Q: What is the target?

A: Elongation factor 1-beta from Thermoplasma, or possibly one domain of it. The binder is a nanobody.

Q: Here are the sequences, each numbered sequentially rather than by an antibody scheme.

Target: MADVLVSFKLLPSDSDVDTSVMESEVKEKLNGVCKINNIEEKDIGFGLKYIHLEVIVEDKEGEVDRIEKVLSMVKGVGEINTENVSLI

Starting nanobody: EVQLVESGGGLVQPGGSLRLSCAASGSDVLILFEAWYRQAPGKGRELVAGINIYGVTTYADSVKGRFTISRDNAKNTLYLQMNSLRPEDTAVYYCAFNVLVYTIGQFGGYWGQGTLVTVSS

In silico complex, binder last:
Amino acid sequence: MADVLVSFKLLPSDSDVDTSVMESEVKEKLNGVCKINNIEEKDIGFGLKYIHLEVIVEDKEGEVDRIEKVLSMVKGVGEINTENVSLI
Amino acid sequence: EVQLVESGGGLVQPGGSLRLSCAASGSDVLILFEAWYRQAPGKGRELVAGINIYGVTTYADSVKGRFTISRDNAKNTLYLQMNSLRPEDTAVYYCAFNVLVYTIGQFGGYWGQGTLVTVSS
């Protein structure tokens, strides 16, 4: 059984979103959905932060789309960018 | 790829005004931060003004109240309105964009070639 590591950048929907709260909401929403390999707040500068998220899912069709859909439902999440998908 | 072309520089007397423009072209990026930097002879490049993806602006203390950054999304153009110009504002002015490149999920930076502003009597 092959697993896949998927990495995301999650940007807040606006300047009023507290990224530490957004991170907690992501953890809660993904509980029981997939394994979180890493999640951390990153500073871009210029008043901007994002969440770096790594998850582990089964290597099967539609898994990345499923996770993106769940992430899109977290309040405060704006842009979701999938940066890497690696077999592990 | 993003290309940035500055215009609007020139020679102006102290107390005068200029408006700099930065026309942007390119695709497949999310623009996170847009800024004007300047570099005077023999000095390092410094941030003058910036505007982030949410519209939050920042200004160097030396230009607050005199310069205004703005963006025309319809024209894909960044502006710097410079009023009450002083000899110490003399520099090459650069526009710069910090982006997220969608296809690789990585941050990138782009610079224009610069436009010279000379404030002298």
């Amino acid at each position: 059984m092959a697993d896949v590591l998927v990495s995301f950048k999650l940007l807040p929907s606006d300047s009023d979103v507290d990224t530490s709260v957004m991170e907690s909401e992501v953890k809660e929403k993904l509980n029981g959905v997939c394994k979180i390999n890493n999640i951390e707040e990153k500073d871009i500068g210029f008043g901007l932060k994002y969440i770096h998220l790594e998850v582990i899912v089964e290597d099967k069709e539609g898994e990345v789309d499923r996770i993106e859909k769940v992430l899109s439902m977290v309040k405060g999440v704006g842009e979701i960018n999938t940066e890497n998908v690696s077999l592990i | 790829e993003v290309q940035l072309v500055e215009s609007g520089g020139g020679l102006v007397q102290p107390g005068g005004s200029l408006r700099l423009s930065c026309a942007a072209s390119g695709s497949d990026v999310l623009i996170l931060f847009e800024a004007w930097y300047r570099q005077a002879p023999g000095k390092g490049r410094e941030l003058v003004a910036g505007i982030n993806i949410y519209g939050v602006t920042t200004y160097a203390d030396s230009v607050k109240g005199r310069f205004t950054i703005s963006r025309d999304n319809a024209k894909n153009t960044l502006y710097l309105q410079m009023n009450s110009l002083r000899p110490e504002d003399t520099a090459v002015y650069y526009c710069a964009f910090n982006v997220l490149v969608y296809t690789i999920g990585q941050f990138g930076g782009y610079w224009g070639q610069g436009t010279l502003v000379t404030v002298s009597s």

Where is the site?

A: It covers target strands bearing Lys9, Ile44, Leu48, Tyr50, Glu79 and Asn81, plus the loops around Asp14 and Phe46. All structures and binding effects here come from computation, not measurement.

Q: What does the candidate F33Y+V56L+F107V do?

A: Predicted binding is much weaker. Binder Phe107 in CDR3 rests against target Lys9, Ile44 and Tyr50, whereas the smaller valine finds no lasting partner. Tyr33 keeps target Phe46 and Leu56 grazes it, but the nanobody shifts and its Leu100 leaves the strands. Losing the ring probably contributes.

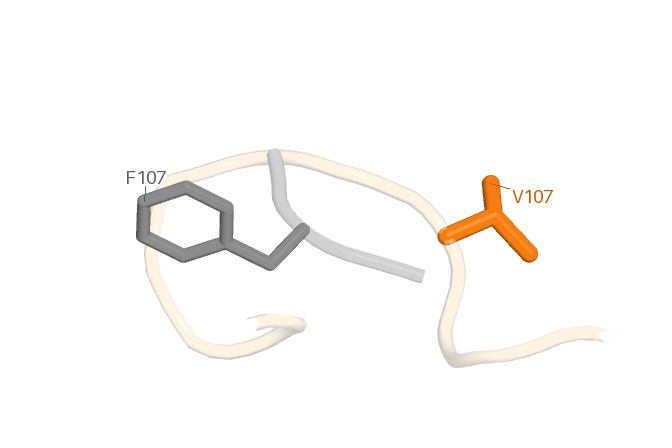
F107V, with the old binder overlaid on the new pose and no target residue near enough to draw (close-ups show old side chains gray, new ones orange and target residues blue). Only one of the repeated predictions is pictured each time, with dashes for its possible hydrogen bonds; the description keeps to bonds found in a majority of the models.

Q: And Y54M+Y102M?

A: Predicted affinity is lower. Binder Tyr54 in CDR2 covers the target's Pro12 loop and Leu48, hydrogen-bonding to the Pro12 backbone. Methionine stays on the loop but loses that bond and Leu48. Met102 in CDR3 gains a backbone bond to target Asn81, apparently too little to compensate.

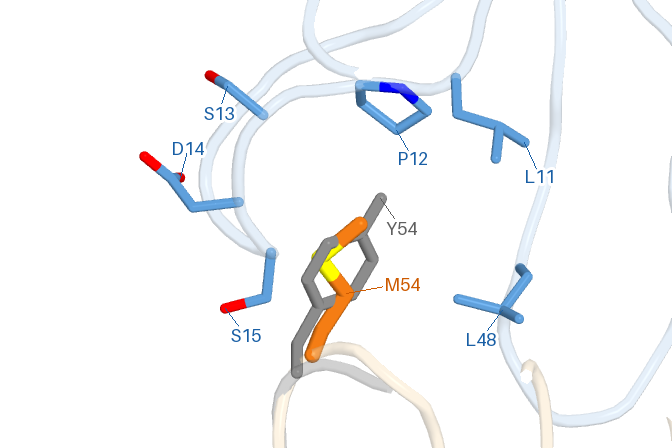
Y54M beside target Pro12, Asp14 and Leu48.

Q: What about L30F+L32V?

A: The modelled interface deteriorates sharply. These CDR1 leucines originally lie against target Glu79 and Ile44, respectively. With one enlarged and the other shortened, no reliable pose emerges, so the cause is unclear.

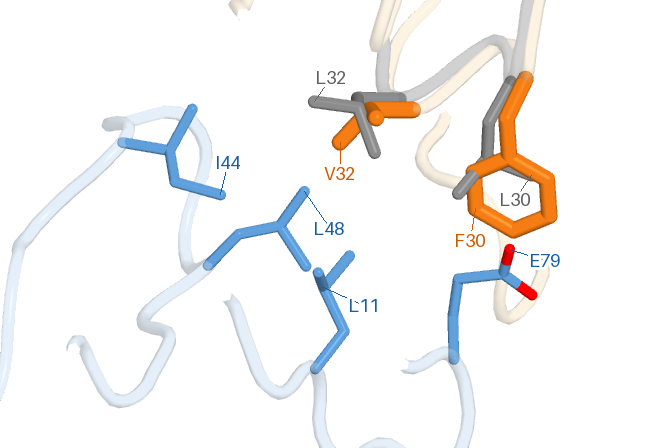
L30F+L32V near target Ile44 and Glu79.

Q: How does N98L+G105S fare?

A: Predicted affinity is higher, and this becomes the running best. In CDR3, Asn98 only brushes target Phe46, while leucine gives that ring a nonpolar partner. Ser105 keeps glycine's backbone bond to target Lys9, adds hydrogen bonds to Lys9 and Asn81, and touches Glu83. Either mutation could be responsible.

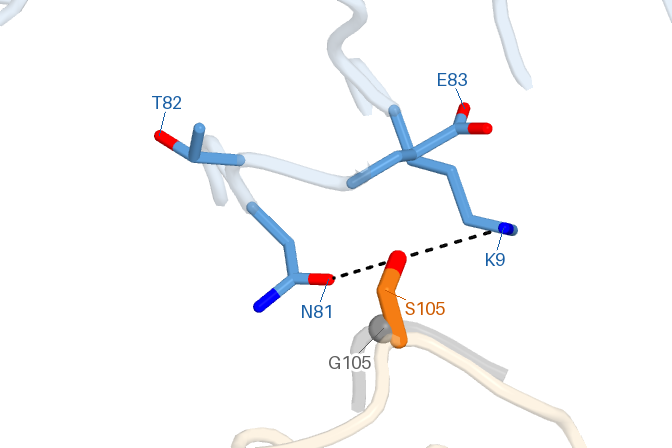
G105S with target Lys9, Asn81 and Glu83.

Q: What happens with L98W+Y102N?

A: Predicted binding is far weaker. Trp98 still meets target Phe46. In the running best, however, binder Tyr102 hydrogen-bonds to target Glu79 and, through its backbone, to Asn81. The shorter asparagine makes neither bond, and binder Ser105 loses one to target Lys9.

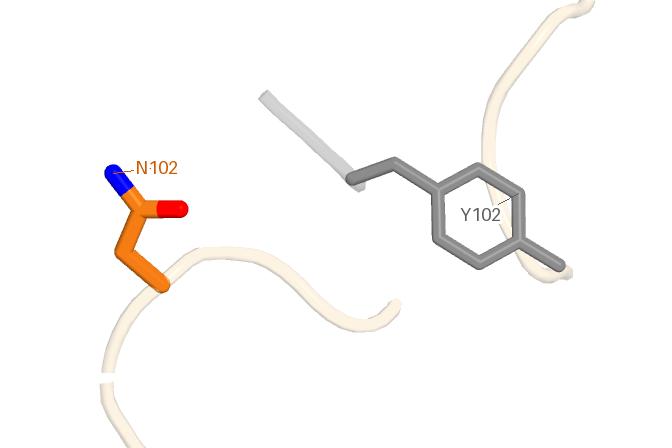
Y102N, with the old binder overlaid on the new pose and no target residue near enough to draw.

Q: And L30N+Y54L?

A: Predicted affinity is much lower, with no dependable pose. Asparagine replaces the leucine lying on target Glu79, and Leu54 has no hydroxyl to offer the target's Pro12 backbone. Both losses may matter.

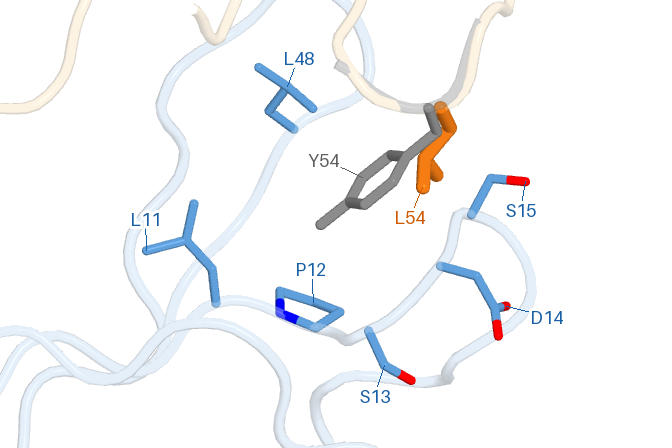
Y54L overlaid on the earlier pose, near target Pro12 and Leu48.

Q: What does Y54W+S105Y do?

A: The modelled interface deteriorates greatly. Trp54 covers the same target loop, bonding to the Ser13 backbone instead of Pro12. Tyr105 lies across target Asn81 to Glu83 without serine's side-chain bonds. Binder Asn52 and Tyr102 also lose their bonds to target Phe46 and Asn81, suggesting that the added bulk disturbs the fit.

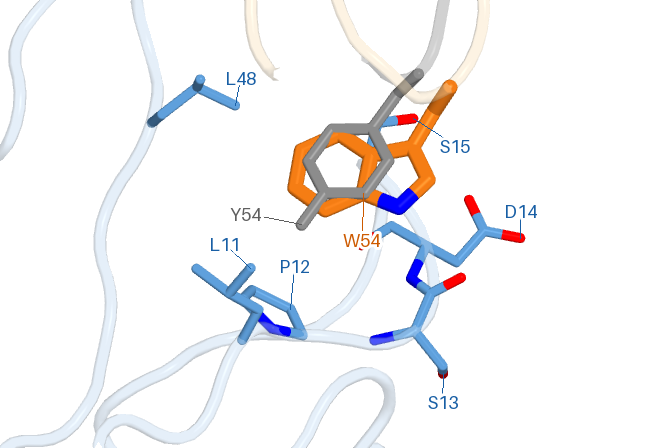
Y54W beside target Pro12, Ser13 and Leu48.

Q: How about I53F+Y54H+L98M?

A: Predicted binding is much weaker. Phe53 in CDR2 meets target Leu48 more fully than isoleucine, and Met98 keeps target Phe46. His54 preserves the bond to target Pro12 but loses Leu48. These modest changes do not readily explain so large a drop.

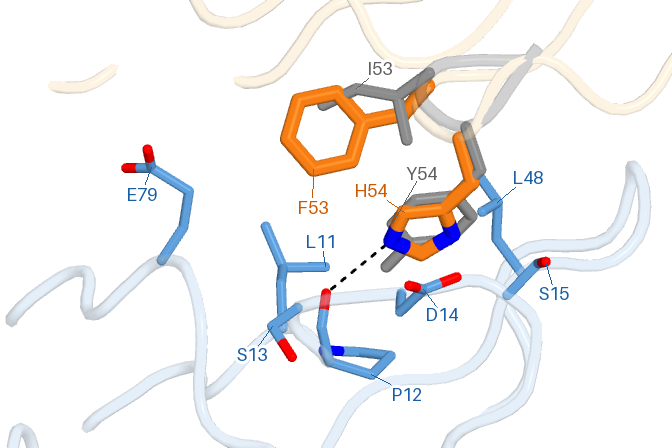
Y54H+I53F near target Pro12 and Leu48.

Q: And Y54T+S105N?

A: Predicted affinity is far lower, and the pose is uncertain. Threonine is probably too short to span target Pro12 and Leu48 as tyrosine does, while asparagine may not fit serine's place between target Lys9 and Asn81.

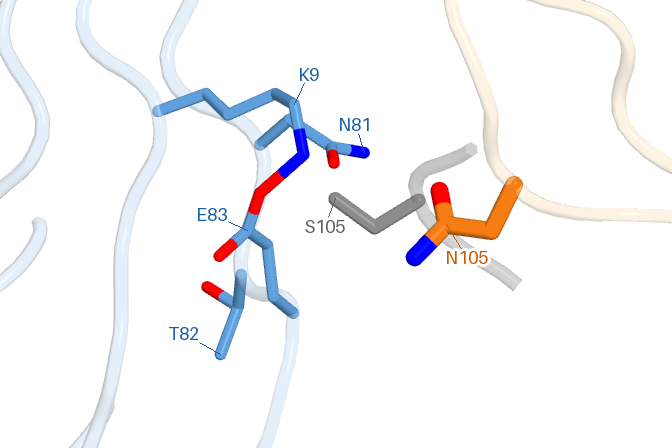
S105N near target Lys9 and Asn81.

Q: What comes of L32K+Y102S?

A: The modelled interface deteriorates severely, leaving no trustworthy pose. Lysine puts a charge where binder Leu32 skims the hydrophobic target residues Leu11, Ile44 and Leu48. Serine also lacks Tyr102's reach toward target Glu79. Either could be costly.

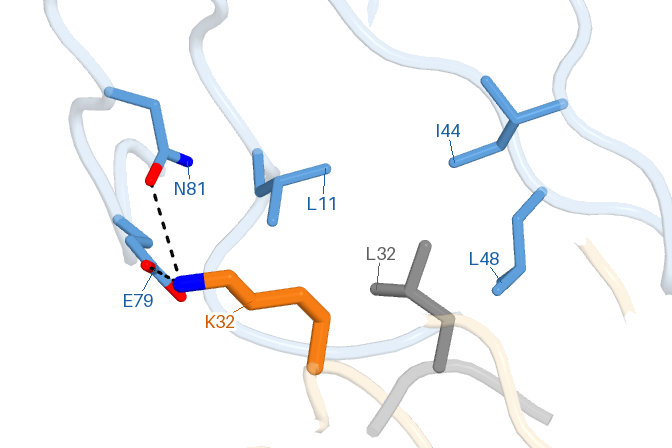
L32K near target Leu11, Ile44 and Leu48.

Q: What about G55S+T58F?

A: Predicted binding is stronger, making this the running best. Neither CDR2 position has a lasting target contact beforehand, and Ser55 still has none. Phe58 now meets target Phe46, although binder Leu98 loses it. Pairing the aromatic rings is the likelier source of the gain.

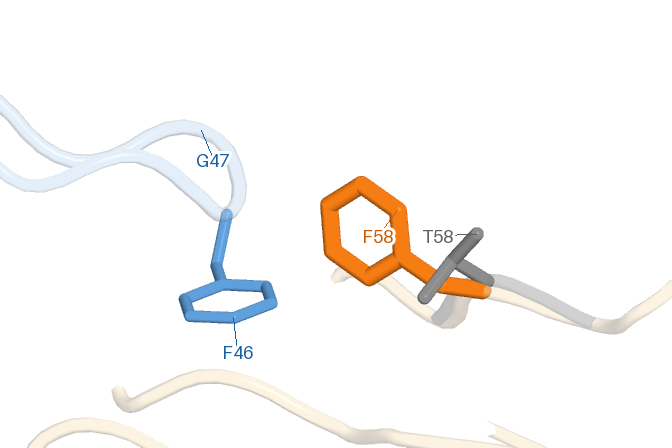
T58F beside target Phe46 and Gly47.

Q: And D28G+I53M+I104S?

A: The modelled interface improves, so these mutations join the running best. Binder Ile53 only grazes target Leu48, while the longer, flexible methionine settles against both Leu11 and Leu48. Binder Leu98 regains target Phe46, though Tyr102 slips off target Glu79. Positions 28 and 104 make no lasting contact before or after, so Met53 is the plausible, unproven explanation.

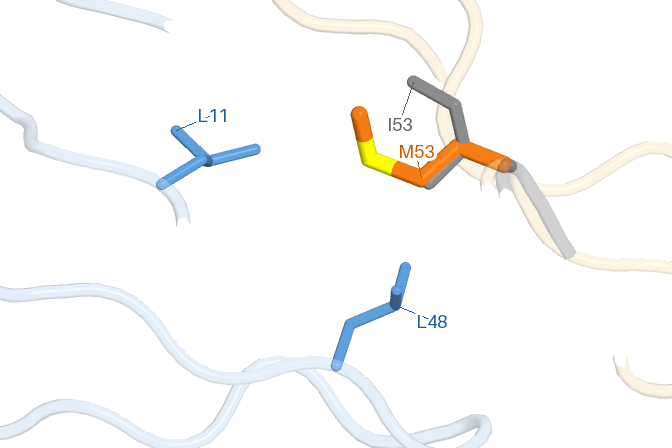
I53M with target Leu11 and Leu48.

Q: How does V56K+T57L+S105T fare?

A: Predicted affinity is lower. Lys56 gives up valine's faint contact with target Ser15, and position 57 stays unengaged. Thr105 keeps the backbone bond to target Lys9 but loses serine's side-chain bonds, perhaps because its methyl misaligns the hydroxyl. Binder Leu98 and Tyr102 also lose their hold on target Phe46 and Asn81.

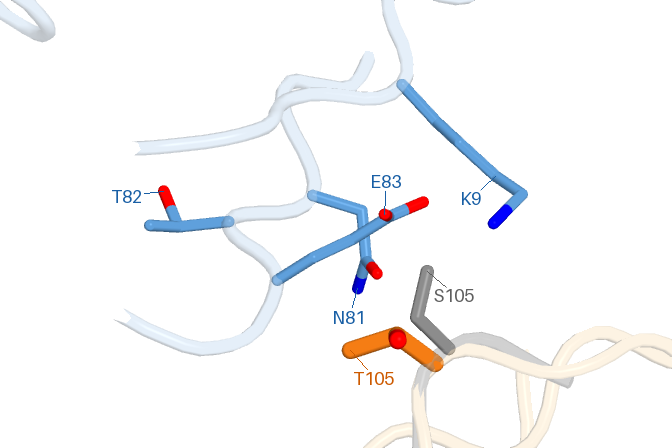
S105T with target Lys9, Asn81 and Glu83.

Q: What does Y54H+F58N+S105D do?

A: Predicted binding is far weaker, with no convincing pose. It shrinks the ring on the target's Pro12 loop, removes the one on target Phe46, and puts a negative charge near target Glu83. Their effects cannot be separated.

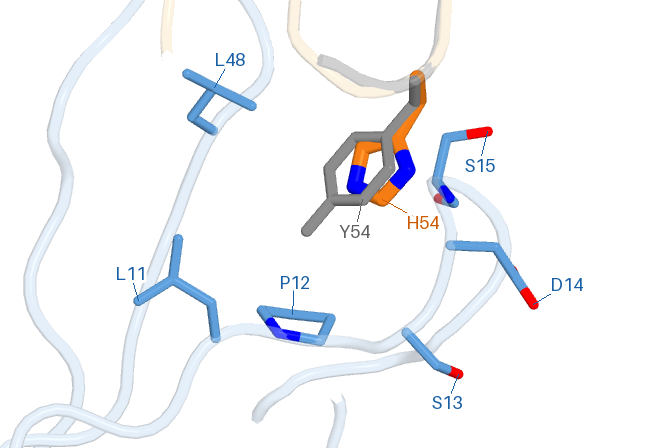
Y54H overlaid on the earlier pose, near target Pro12 and Leu48.

Q: And F33Y+Y102F+F107R?

A: Predicted affinity is much lower. Tyr33 keeps target Phe46, but Phe102 loses the backbone bond to target Asn81. Arg107 holds none of phenylalanine's target partners, Lys9, Ile44 and Tyr50. Repulsion from Lys9 is possible, but valine also loses these contacts, which points to the missing ring.

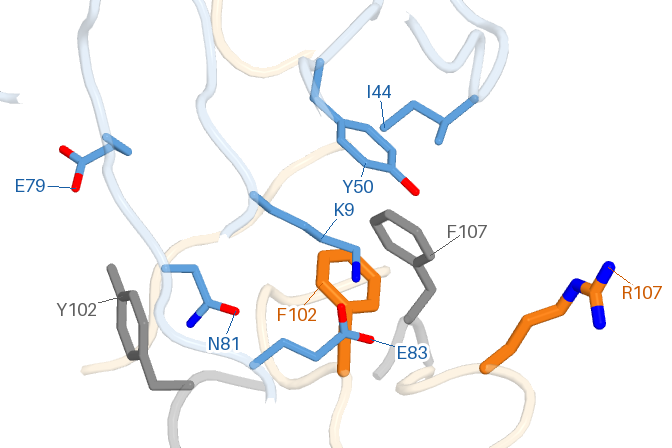
F107R+Y102F near target Lys9, Ile44, Tyr50 and Asn81.

Q: What about L32V+F33M+S105G?

A: The modelled interface deteriorates. Val32 turns leucine's glancing contact with target Leu48 into a firmer one, and Met33 still meets target Phe46. Gly105 retains only the backbone bond to target Lys9, while binder Leu98 and Tyr102 lose their contacts. This fits a useful role for serine's hydroxyl.

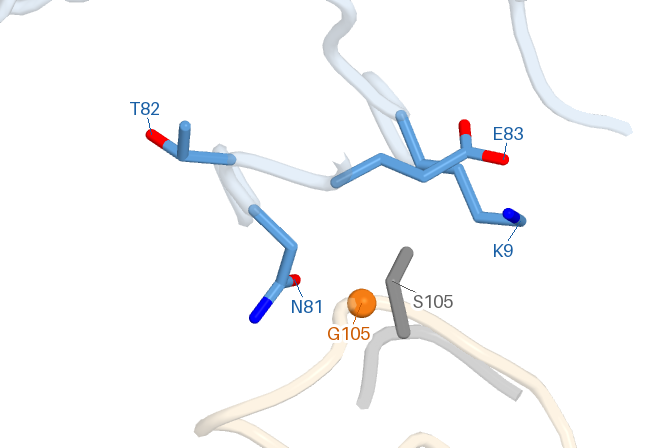
S105G near target Lys9 and Asn81.

Q: And L100P+S105Q?

A: Predicted binding is much weaker. Binder Leu100 in CDR3 lies against target Lys9 and Asn81, whereas proline just brushes Asn81. Gln105 leaves serine's partners and bonds to target His52, and binder Tyr102 loses its backbone bond. Proline's rigidity or glutamine's length may displace the loop.

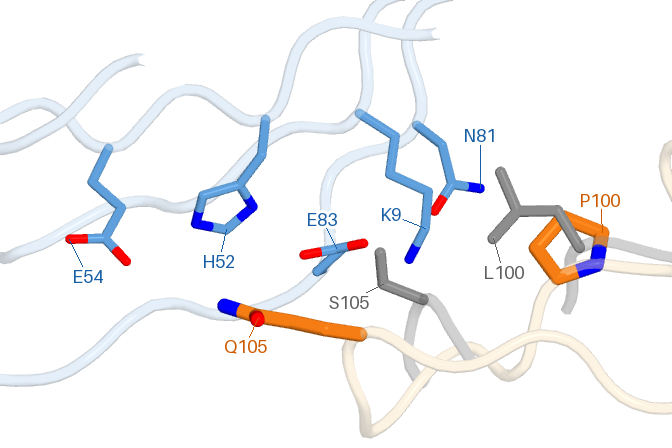
S105Q+L100P, with the old binder overlaid on the new pose, near target Lys9, His52 and Asn81.

Q: What happens with Y54R+L98D?

A: Predicted affinity is far lower, and no reliable pose forms. Arginine replaces the ring spanning target Pro12 and Leu48, and aspartate replaces the leucine on target Phe46. Charges probably suit these nonpolar contacts poorly.

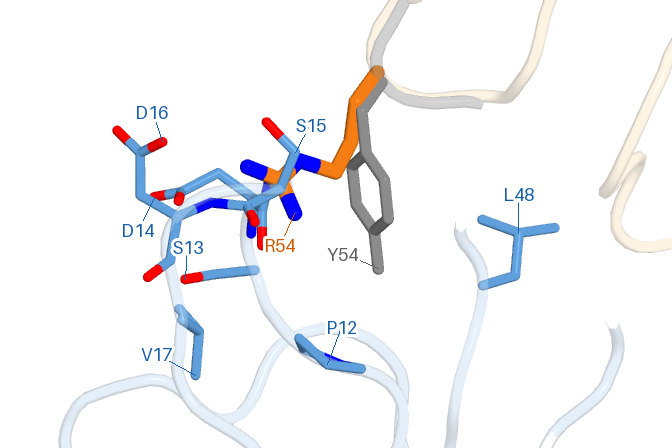
Y54R overlaid on the earlier pose, near target Pro12, Asp14 and Leu48.

Q: Which design is best overall?

A: The one carrying D28G+I53M+G55S+T58F+N98L+I104S+G105S. Its predicted binding is far stronger than the starting nanobody's, and its interface is modelled with confidence.

Final nanobody: EVQLVESGGGLVQPGGSLRLSCAASGSGVLILFEAWYRQAPGKGRELVAGINMYSVTFYADSVKGRFTISRDNAKNTLYLQMNSLRPEDTAVYYCAFLVLVYTSSQFGGYWGQGTLVTVSS

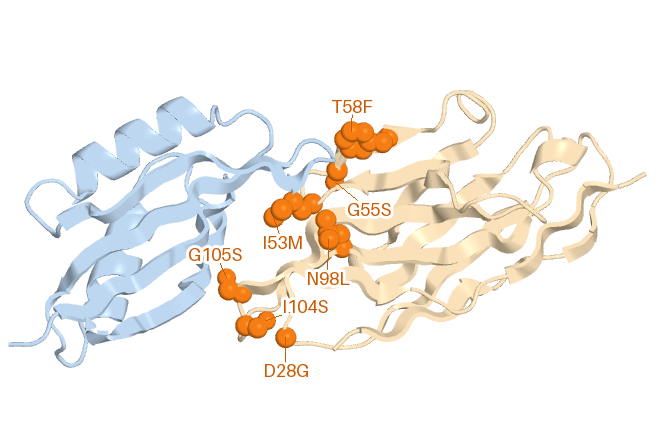
The final complex, with the target pale blue, the binder pale orange and side chains that differ from the start as orange spheres.

Q: What does this target want from a binder?

A: The predictions favor nonpolar side chains around target Phe46, supplied by binder Phe33, Phe58 and Leu98, and a flexible one, Met53, against target Leu11 and Leu48. Binder Tyr54 offers a ring and a hydrogen bond to the target's Pro12 loop, while binder Asn52 bonds to the target's Phe46 backbone.

Along the strands, they favor an aromatic Phe107 over target Lys9, Ile44 and Tyr50, and a small hydroxyl-bearing Ser105 bridging target Lys9 and Asn81. Binder Leu30 and Leu100 add packing, and Tyr102 adds a backbone bond.

They disfavor replacing binder Tyr54 or Phe107, enlarging or removing Ser105's side chain, putting proline at 100, and placing charges against the hydrophobic patches. Because every candidate combines mutations, these preferences for individual positions remain inferences.